Q: The target is a DUF309 domain-containing protein from Paenibacillus: MRTSYDRLFIRFLKLFNEHRDYYTCHDVMEELWLEEGRKPFYQGLLQVAVGLHHWHHRNTAGAIKLWEAALHKLAPYPDICMGIELGIVRVETALLLEIVSSEEGAQAEPRDITIPIIDVELMQLVSLDDIDLSLD

The starting binder is an antibody Fv: VH: QVQLVQSGAEVKKPGASVKVSCKASGYTFTNYIINWMRQAPGQGLEWMGWINPNDGDTTYADKFQGRVTFTLDTSISTAYMELSRLRSDDTAVYYCARSFIYTGSGPLHKWGQGTLVTVSS VL: DVVMTQSPLSLPVTLGQPASISCRSSQSLVKEDELIKLHWYLQKPGQSPQLLIYLYSVRHWGVPDRFSGSGSGTDFTLKISRVEAEDVGVYYCMQATQLPYTFGQGTKLEIK

Here is the predicted structure of the unmutated complex.
Amino acid sequence: MRTSYDRLFIRFLKLFNEHRDYYTCHDVMEELWLEEGRKPFYQGLLQVAVGLHHWHHRNTAGAIKLWEAALHKLAPYPDICMGIELGIVRVETALLLEIVSSEEGAQAEPRDITIPIIDVELMQLVSLDDIDLSLD
Amino acid sequence: QVQLVQSGAEVKKPGASVKVSCKASGYTFTNYIINWMRQAPGQGLEWMGWINPNDGDTTYADKFQGRVTFTLDTSISTAYMELSRLRSDDTAVYYCARSFIYTGSGPLHKWGQGTLVTVSS
Amino acid sequence: DVVMTQSPLSLPVTLGQPASISCRSSQSLVKEDELIKLHWYLQKPGQSPQLLIYLYSVRHWGVPDRFSGSGSGTDFTLKISRVEAEDVGVYYCMQATQLPYTFGQGTKLEIK
């Protein structure tokens, strides 16, 4: 199946939004990042996911470091980029970074970020059950 | 804990200047753009401009250009707003508020407590 | 400058009933490859404004789910499904799509 989007990117979005499997997001996105010449965009999204993984496992120091790096890498990209609403991801990550950095962060229940998909083709691709099989 | 603490209320005569301070604490000062707003008694909010603490770059709303100056003292994590040639209609509560530098045009999620400046003869 | 017009300016509401606040911009807040930078704030009596909704529809952390935002282009709406006593104050919309940033006039919500 030929698409406008790399299958690893589609799989990342499914893992991130549907399964909340931020640990596996790391491996999938690291592979994509290497394939795409280490573009900061992919590493930035990877770091959002890994920061969420750390926060859900009560490592707030790890989450803070990763989210600061992620926001720096994602800052130069448009709000709408690669079929997603990256601007929402940046603002939500920044607000969570502030919460986790505060005294409230020690008491807060971990939350998730949803990456809003705006491109219809990408929405359809992420909803396909067999996408992992096509990556072989 | 993130806080923005502003200097106390001031009473000024027309033609004078006022300098309001906004001290940040609890997080990295250079990650945030500092915005300045004012609110005249019984009125709405008005954006005056911003300063970027990384490079000191400023933007002023046209209405205030030439009368307002934003400055920083990064060694004490403090931003300043100075408004000159005060008029009675500059009577307002002045607020600082911050937005995260990497989000661009992002929301003003943390505000100072406000500083009342009264201009009367 | 983009003019933001709120209606109503005064909104008396019976406790427990819904409330709706309109915010209209003088020009489209849509820009190519940018999100709509429309934010909502609540200023409770004697307090500084606080963020409620950002990017016209996303609730800020700690904001109850009875608050919602919607809109498109030039027309934006803040809704409260069930007004509580703590919701009293002045609601402002703000556009951050272009400089200078501009606020609506405010909508004063009070319990009747």

Where do they meet?

A: With each chain numbered sequentially, heavy CDR3 lies against target helices bearing Leu71, Val91 and Glu98. Light CDR2 covers target Leu95 and Ile99, while light CDR1 meets a target loop at Asp79 and Ile80. However plausible, all the structures and binding effects here are computed, not measured.

Q: The first step puts glutamine in place of light Glu34, in CDR1 near the like charge of target Asp79. How does its affinity compare with the start?

A: It is predicted to fall far short. No reliable pose emerges, so contacts cannot explain the loss. The start remains the template, meaning the best design so far.

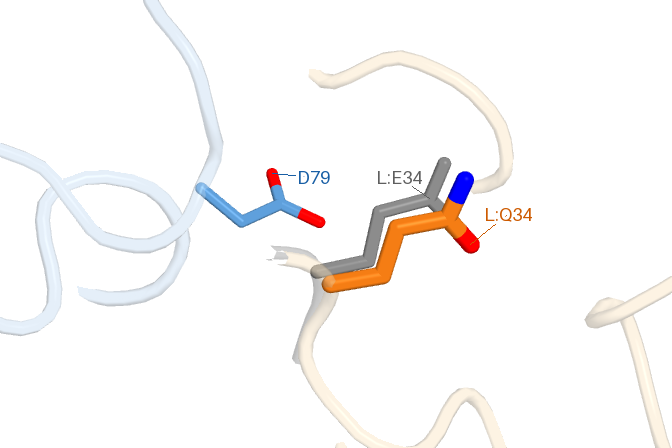
Glutamine in place of light Glu34 near target Asp79, with the old side chain gray, the new one orange and the target blue. Dashes in these pictures mark polar contacts in a single prediction; a bond that most other predictions lack is treated as absent in the text.

Q: Light Val58, in CDR2, grazes target Ile88 and Glu92. With asparagine in its place, is binding kept, gained or lost?

A: A gain is predicted, and this becomes the template. Asparagine grazes the same pair, but light Tyr54 gains a hydrogen bond to target Glu92, so the benefit may be indirect.

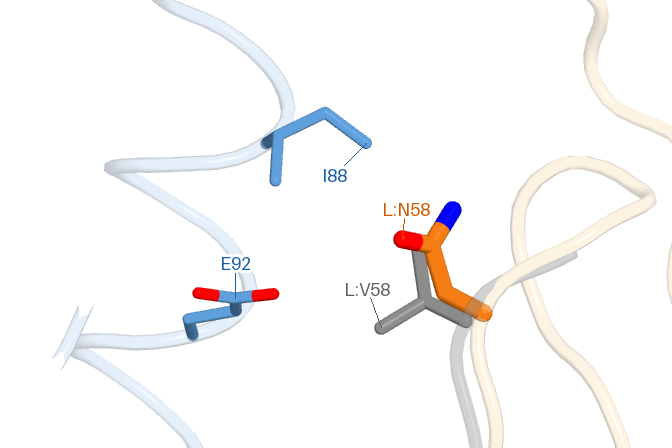
Asparagine in place of light Val58, beside target Ile88 and Glu92.

Q: Rate two mutations together: isoleucine in place of heavy Pro107, which rests on target Val91 from CDR3, and glutamine in place of light Glu34, now just brushing target Asp79 and Ile80.

A: Highly beneficial, by prediction, and both enter the template. Each keeps its predecessor's contacts, while light Tyr54 stops packing against target Glu92. Isoleucine may suit the hydrophobic Val91, but neither mutation is tested alone on this template, so the credit goes to the pair. Glutamine's earlier loss evidently does not carry over to every background.

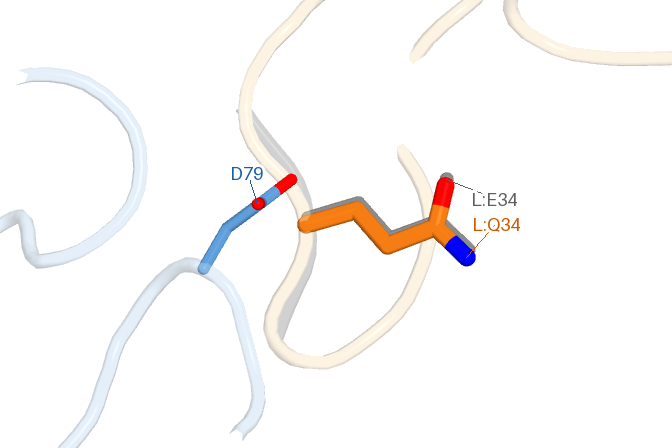
Glutamine in place of light Glu34, near target Asp79.

Q: Light Asp33 makes backbone-to-backbone hydrogen bonds with target Asp79 and Ile80. With asparagine in its place, is the binder less sticky?

A: No, it is modelled as about equally sticky, and the template stands. The bonds persist, with an added contact to target Pro78. Bonds between backbones plausibly tolerate so similar a side chain.

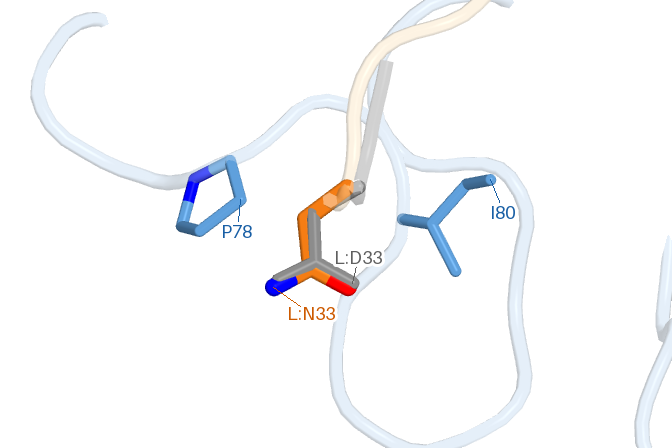
Asparagine in place of light Asp33, with target Pro78 and Ile80.

Q: Heavy Thr103, in CDR3, sits against target Arg90 and Val91. How does arginine in its place compare with the template?

A: Its predicted affinity falls far short. The arginine reaches target Tyr77, gives up the threonine's packing and lies close to Arg90. Its bulk probably fits poorly, and repulsion between the positive charges may add to the cost.

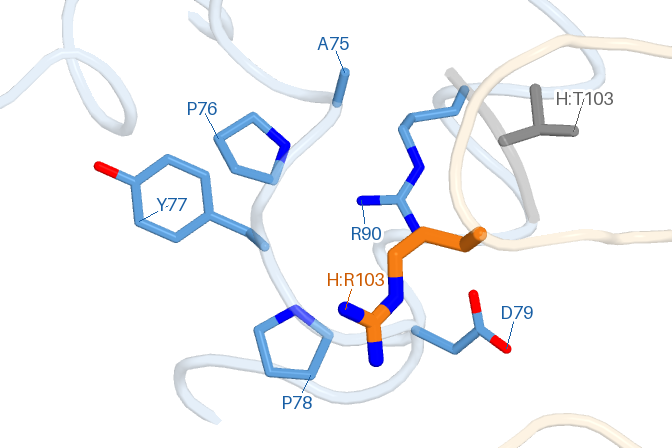
Arginine in place of heavy Thr103 near target Tyr77 and Arg90, with the old binder laid onto the new pose.

Q: Heavy Arg98 forms a salt bridge with target Glu98. Does lysine in its place keep, gain or lose binding?

A: It is expected to keep it, leaving the template unchanged. The salt bridge survives, suggesting that positive charge is what matters. Target Glu98 also loses a hydrogen bond from heavy His109 and gains contact with heavy Val2.

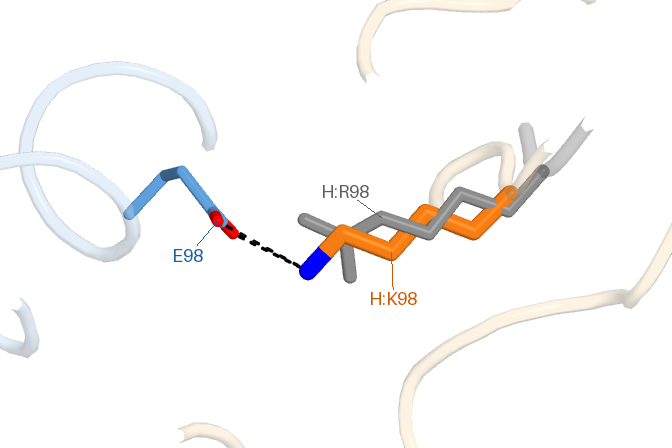
Lysine in place of heavy Arg98, with target Glu98.

Q: Rate isoleucine in place of heavy Thr103, the residue against target Arg90 and Val91.

A: Very harmful, the prediction says. Isoleucine touches both residues too, so the contacts offer no clear cause. Since arginine also loses, the position may need threonine's small size or its hydroxyl.

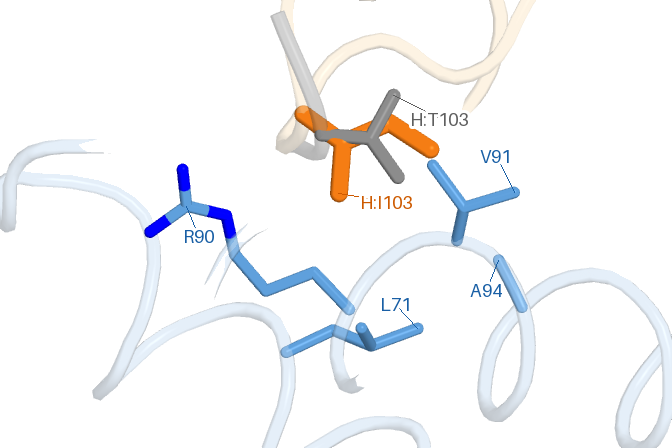
Isoleucine in place of heavy Thr103, among target Leu71, Arg90, Val91 and Ala94.

Q: Light Trp61, in CDR2, leans on target Ile99 and Arg111. Does tyrosine in its place make the binder less sticky?

A: No, computed stickiness is about equal, and tryptophan stays. Tyrosine loses Ile99 but still lies against Arg111 and hydrogen-bonds to it. The polar bond may offset the lost hydrophobic contact.

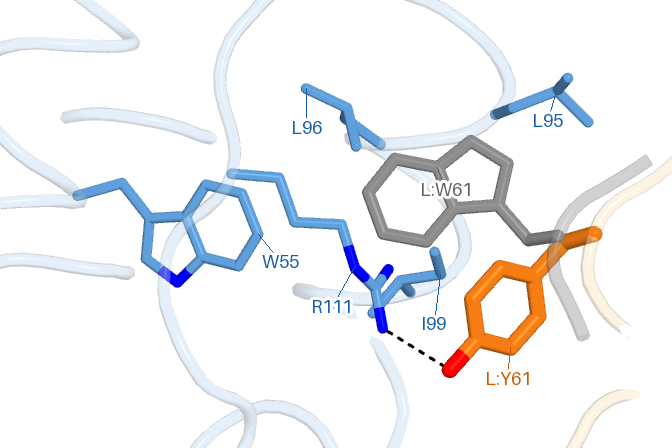
Tyrosine in place of light Trp61, near target Leu95, Ile99 and Arg111.

Q: Light Leu55, also in CDR2, only skims target Ile88 and Val91 in the template. How does tryptophan in its place compare?

A: It falls far below the template in predicted affinity. The ring presses against target Gly87, Ile88 and Val91, but the losses elsewhere include the salt bridge from light Lys37 to target Asp79 and the contact of light Tyr54 with target Leu95. Making room for the ring probably disturbs its neighbours.

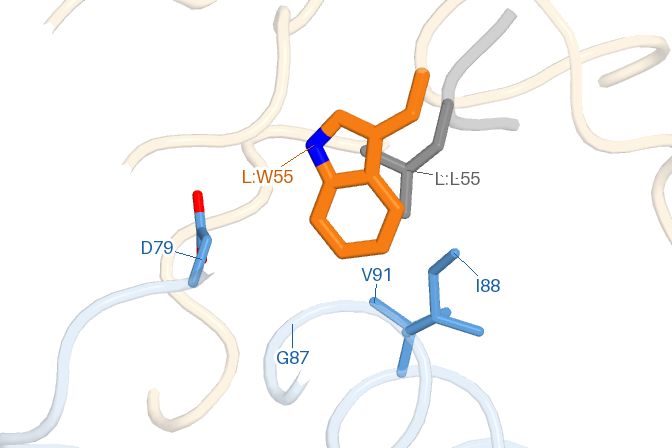
Tryptophan in place of light Leu55, with target Asp79, Gly87, Ile88 and Val91.

Q: Nearby, light His60 hardly reaches target Leu95. Should tyrosine in its place keep, gain or lose binding?

A: It is predicted to keep it, so histidine stays. Tyrosine settles against Leu95, while heavy His109 stops packing against target Glu98. The two changes may cancel.

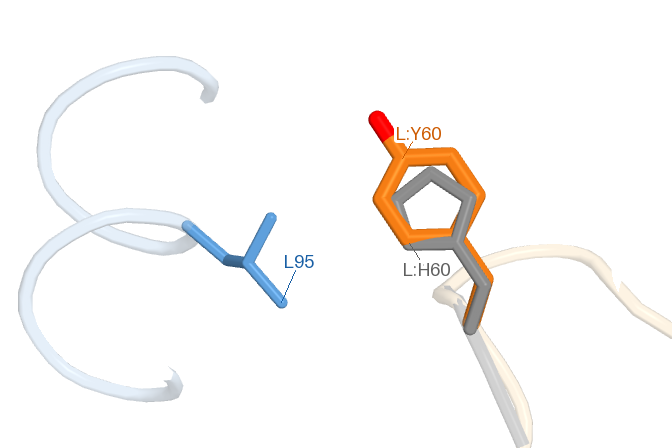
Tyrosine in place of light His60, beside target Leu95.

Q: Rate asparagine in place of light Asp33, backbone-bonded to target Asp79 and Ile80, together with phenylalanine in place of light His60, at the edge of target Leu95.

A: Neutral, as modelled, and neither is carried forward. The backbone bonds hold, and phenylalanine rests on Leu95, again with heavy His109 losing its packing on target Glu98. Closer contact with Leu95 from here seems to bring no net benefit.

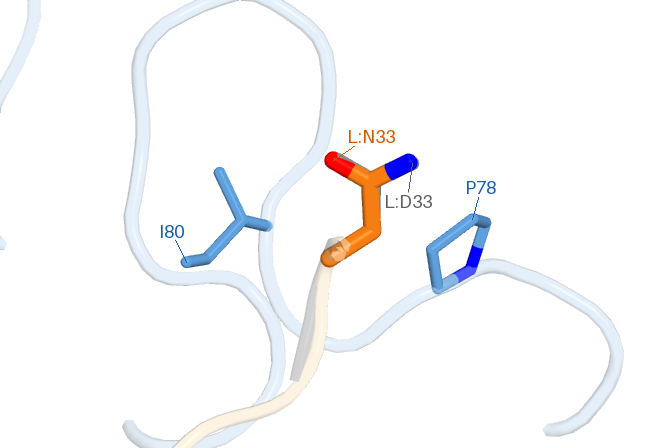
Asparagine in place of light Asp33, beside target Pro78 and Ile80.

Q: Take isoleucine in place of light Asp33, with those same backbone bonds, and phenylalanine in place of light Asn58, which grazes target Ile88 and Glu92. Is the binder less sticky?

A: Yes, it is predicted to be less sticky. Isoleucine keeps the bonds and touches target Pro78, while phenylalanine lies on Ile88. Removing the previously helpful asparagine could be the cost, but this step cannot separate the two mutations.

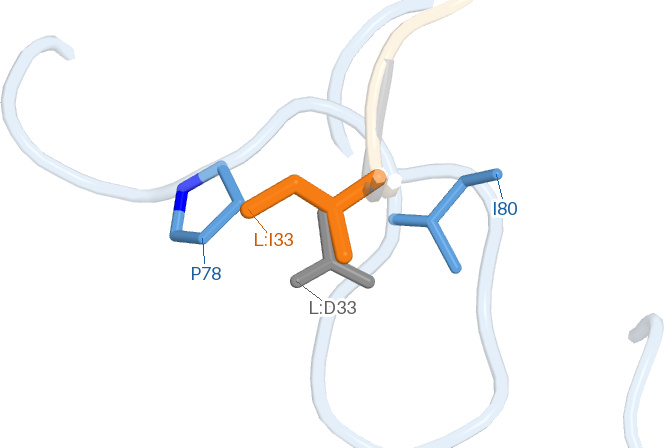
Isoleucine in place of light Asp33, with target Pro78 and Ile80.

Q: Light Gln34 makes only glancing contact with target Asp79 and Ile80. How does arginine in its place compare with the template?

A: It falls short in computed affinity. Arginine merely brushes Asp79 and forms no salt bridge despite the opposite charge. The contacts leave the loss itself unexplained.

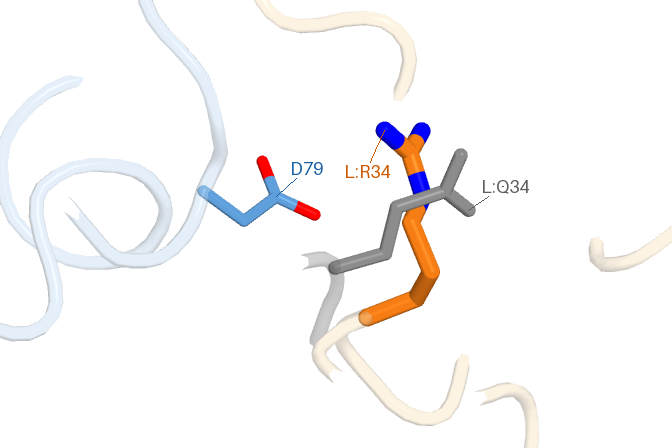
Arginine in place of light Gln34, near target Asp79.

Q: Heavy Tyr102, in CDR3, covers target Leu71, His72 and Ala75. With phenylalanine in its place, is binding kept, gained or lost?

A: Kept, according to the prediction, and the template retains tyrosine. Phenylalanine covers the same patch, suggesting that the ring does the work and the hydroxyl adds little.

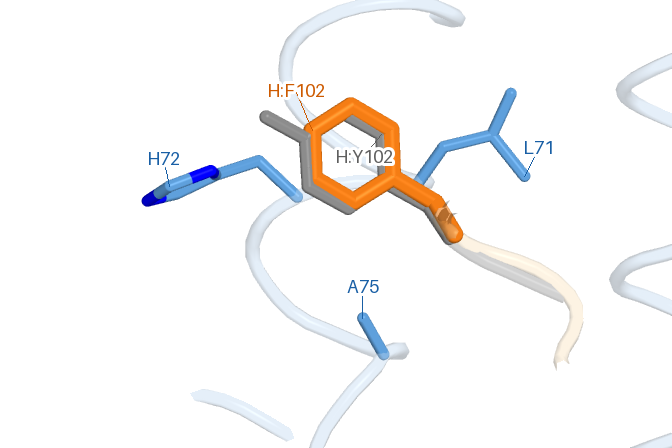
Phenylalanine in place of heavy Tyr102, with target Leu71, His72 and Ala75.

Q: Rate arginine in place of heavy Phe100, which lies on target Ala94 and Leu95, combined with valine in place of heavy Ile107, which lies on target Val91.

A: The pair is expected to be very harmful. Arginine contacts target Leu71 and Ala94, and the shorter valine has no stable hold on the target. A charge on a hydrophobic patch, the lost Val91 contact, or both could be responsible.

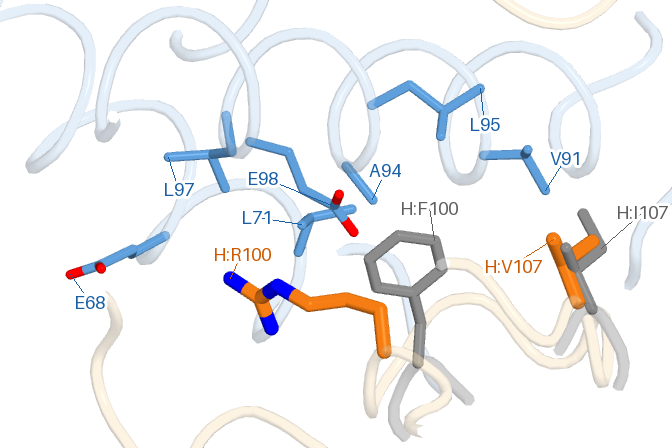
Arginine in place of heavy Phe100 and valine in place of heavy Ile107, near target Leu71, Val91, Ala94 and Leu95.

Q: Which design comes out best overall?

A: The template from the third step, with isoleucine in place of heavy Pro107, glutamine in place of light Glu34 and asparagine in place of light Val58. It is predicted to bind far better than the start, and its interface is modelled with confidence.

Its sequence is: VH: QVQLVQSGAEVKKPGASVKVSCKASGYTFTNYIINWMRQAPGQGLEWMGWINPNDGDTTYADKFQGRVTFTLDTSISTAYMELSRLRSDDTAVYYCARSFIYTGSGILHKWGQGTLVTVSS VL: DVVMTQSPLSLPVTLGQPASISCRSSQSLVKEDQLIKLHWYLQKPGQSPQLLIYLYSNRHWGVPDRFSGSGSGTDFTLKISRVEAEDVGVYYCMQATQLPYTFGQGTKLEIK

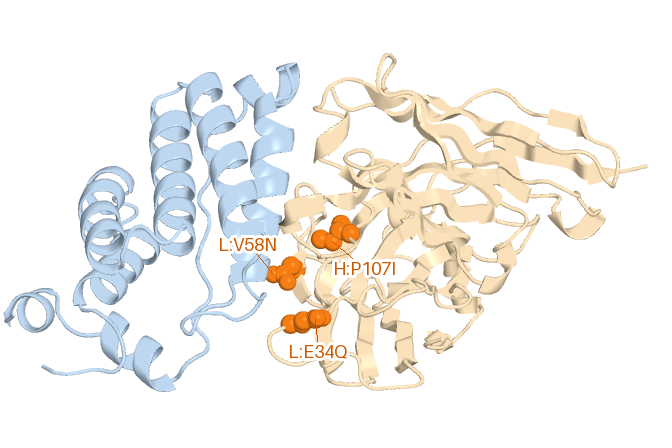
The final complex, with the target pale blue, the binder pale orange and the side chains that differ from the start as orange spheres.

Q: What does this target want from a binder?

A: The predictions favor hydrophobic cover for the target's helices: heavy Phe100 on Ala94 and Leu95, heavy Tyr102 or phenylalanine on Leu71, His72 and Ala75, and heavy Ile107 and light framework Tyr54 on Val91. Light Trp61 or tyrosine suits target Arg111.

They also favor polar partners for its acidic residues. Heavy Arg98, or lysine, pairs with target Glu98, supported by hydrogen bonds from heavy Tyr32 and His109. Light Lys37 pairs with target Asp79, while light Asp33 and Leu35 hold that loop through backbone bonds. Near target Glu92, light Asn58 is preferred to valine.

They argue against larger residues at heavy Thr103, tryptophan at light Leu55, arginine at light Gln34, and charging heavy Phe100 while shortening heavy Ile107. Extra contact alone does not improve predicted binding here, especially when it displaces existing packing or a salt bridge.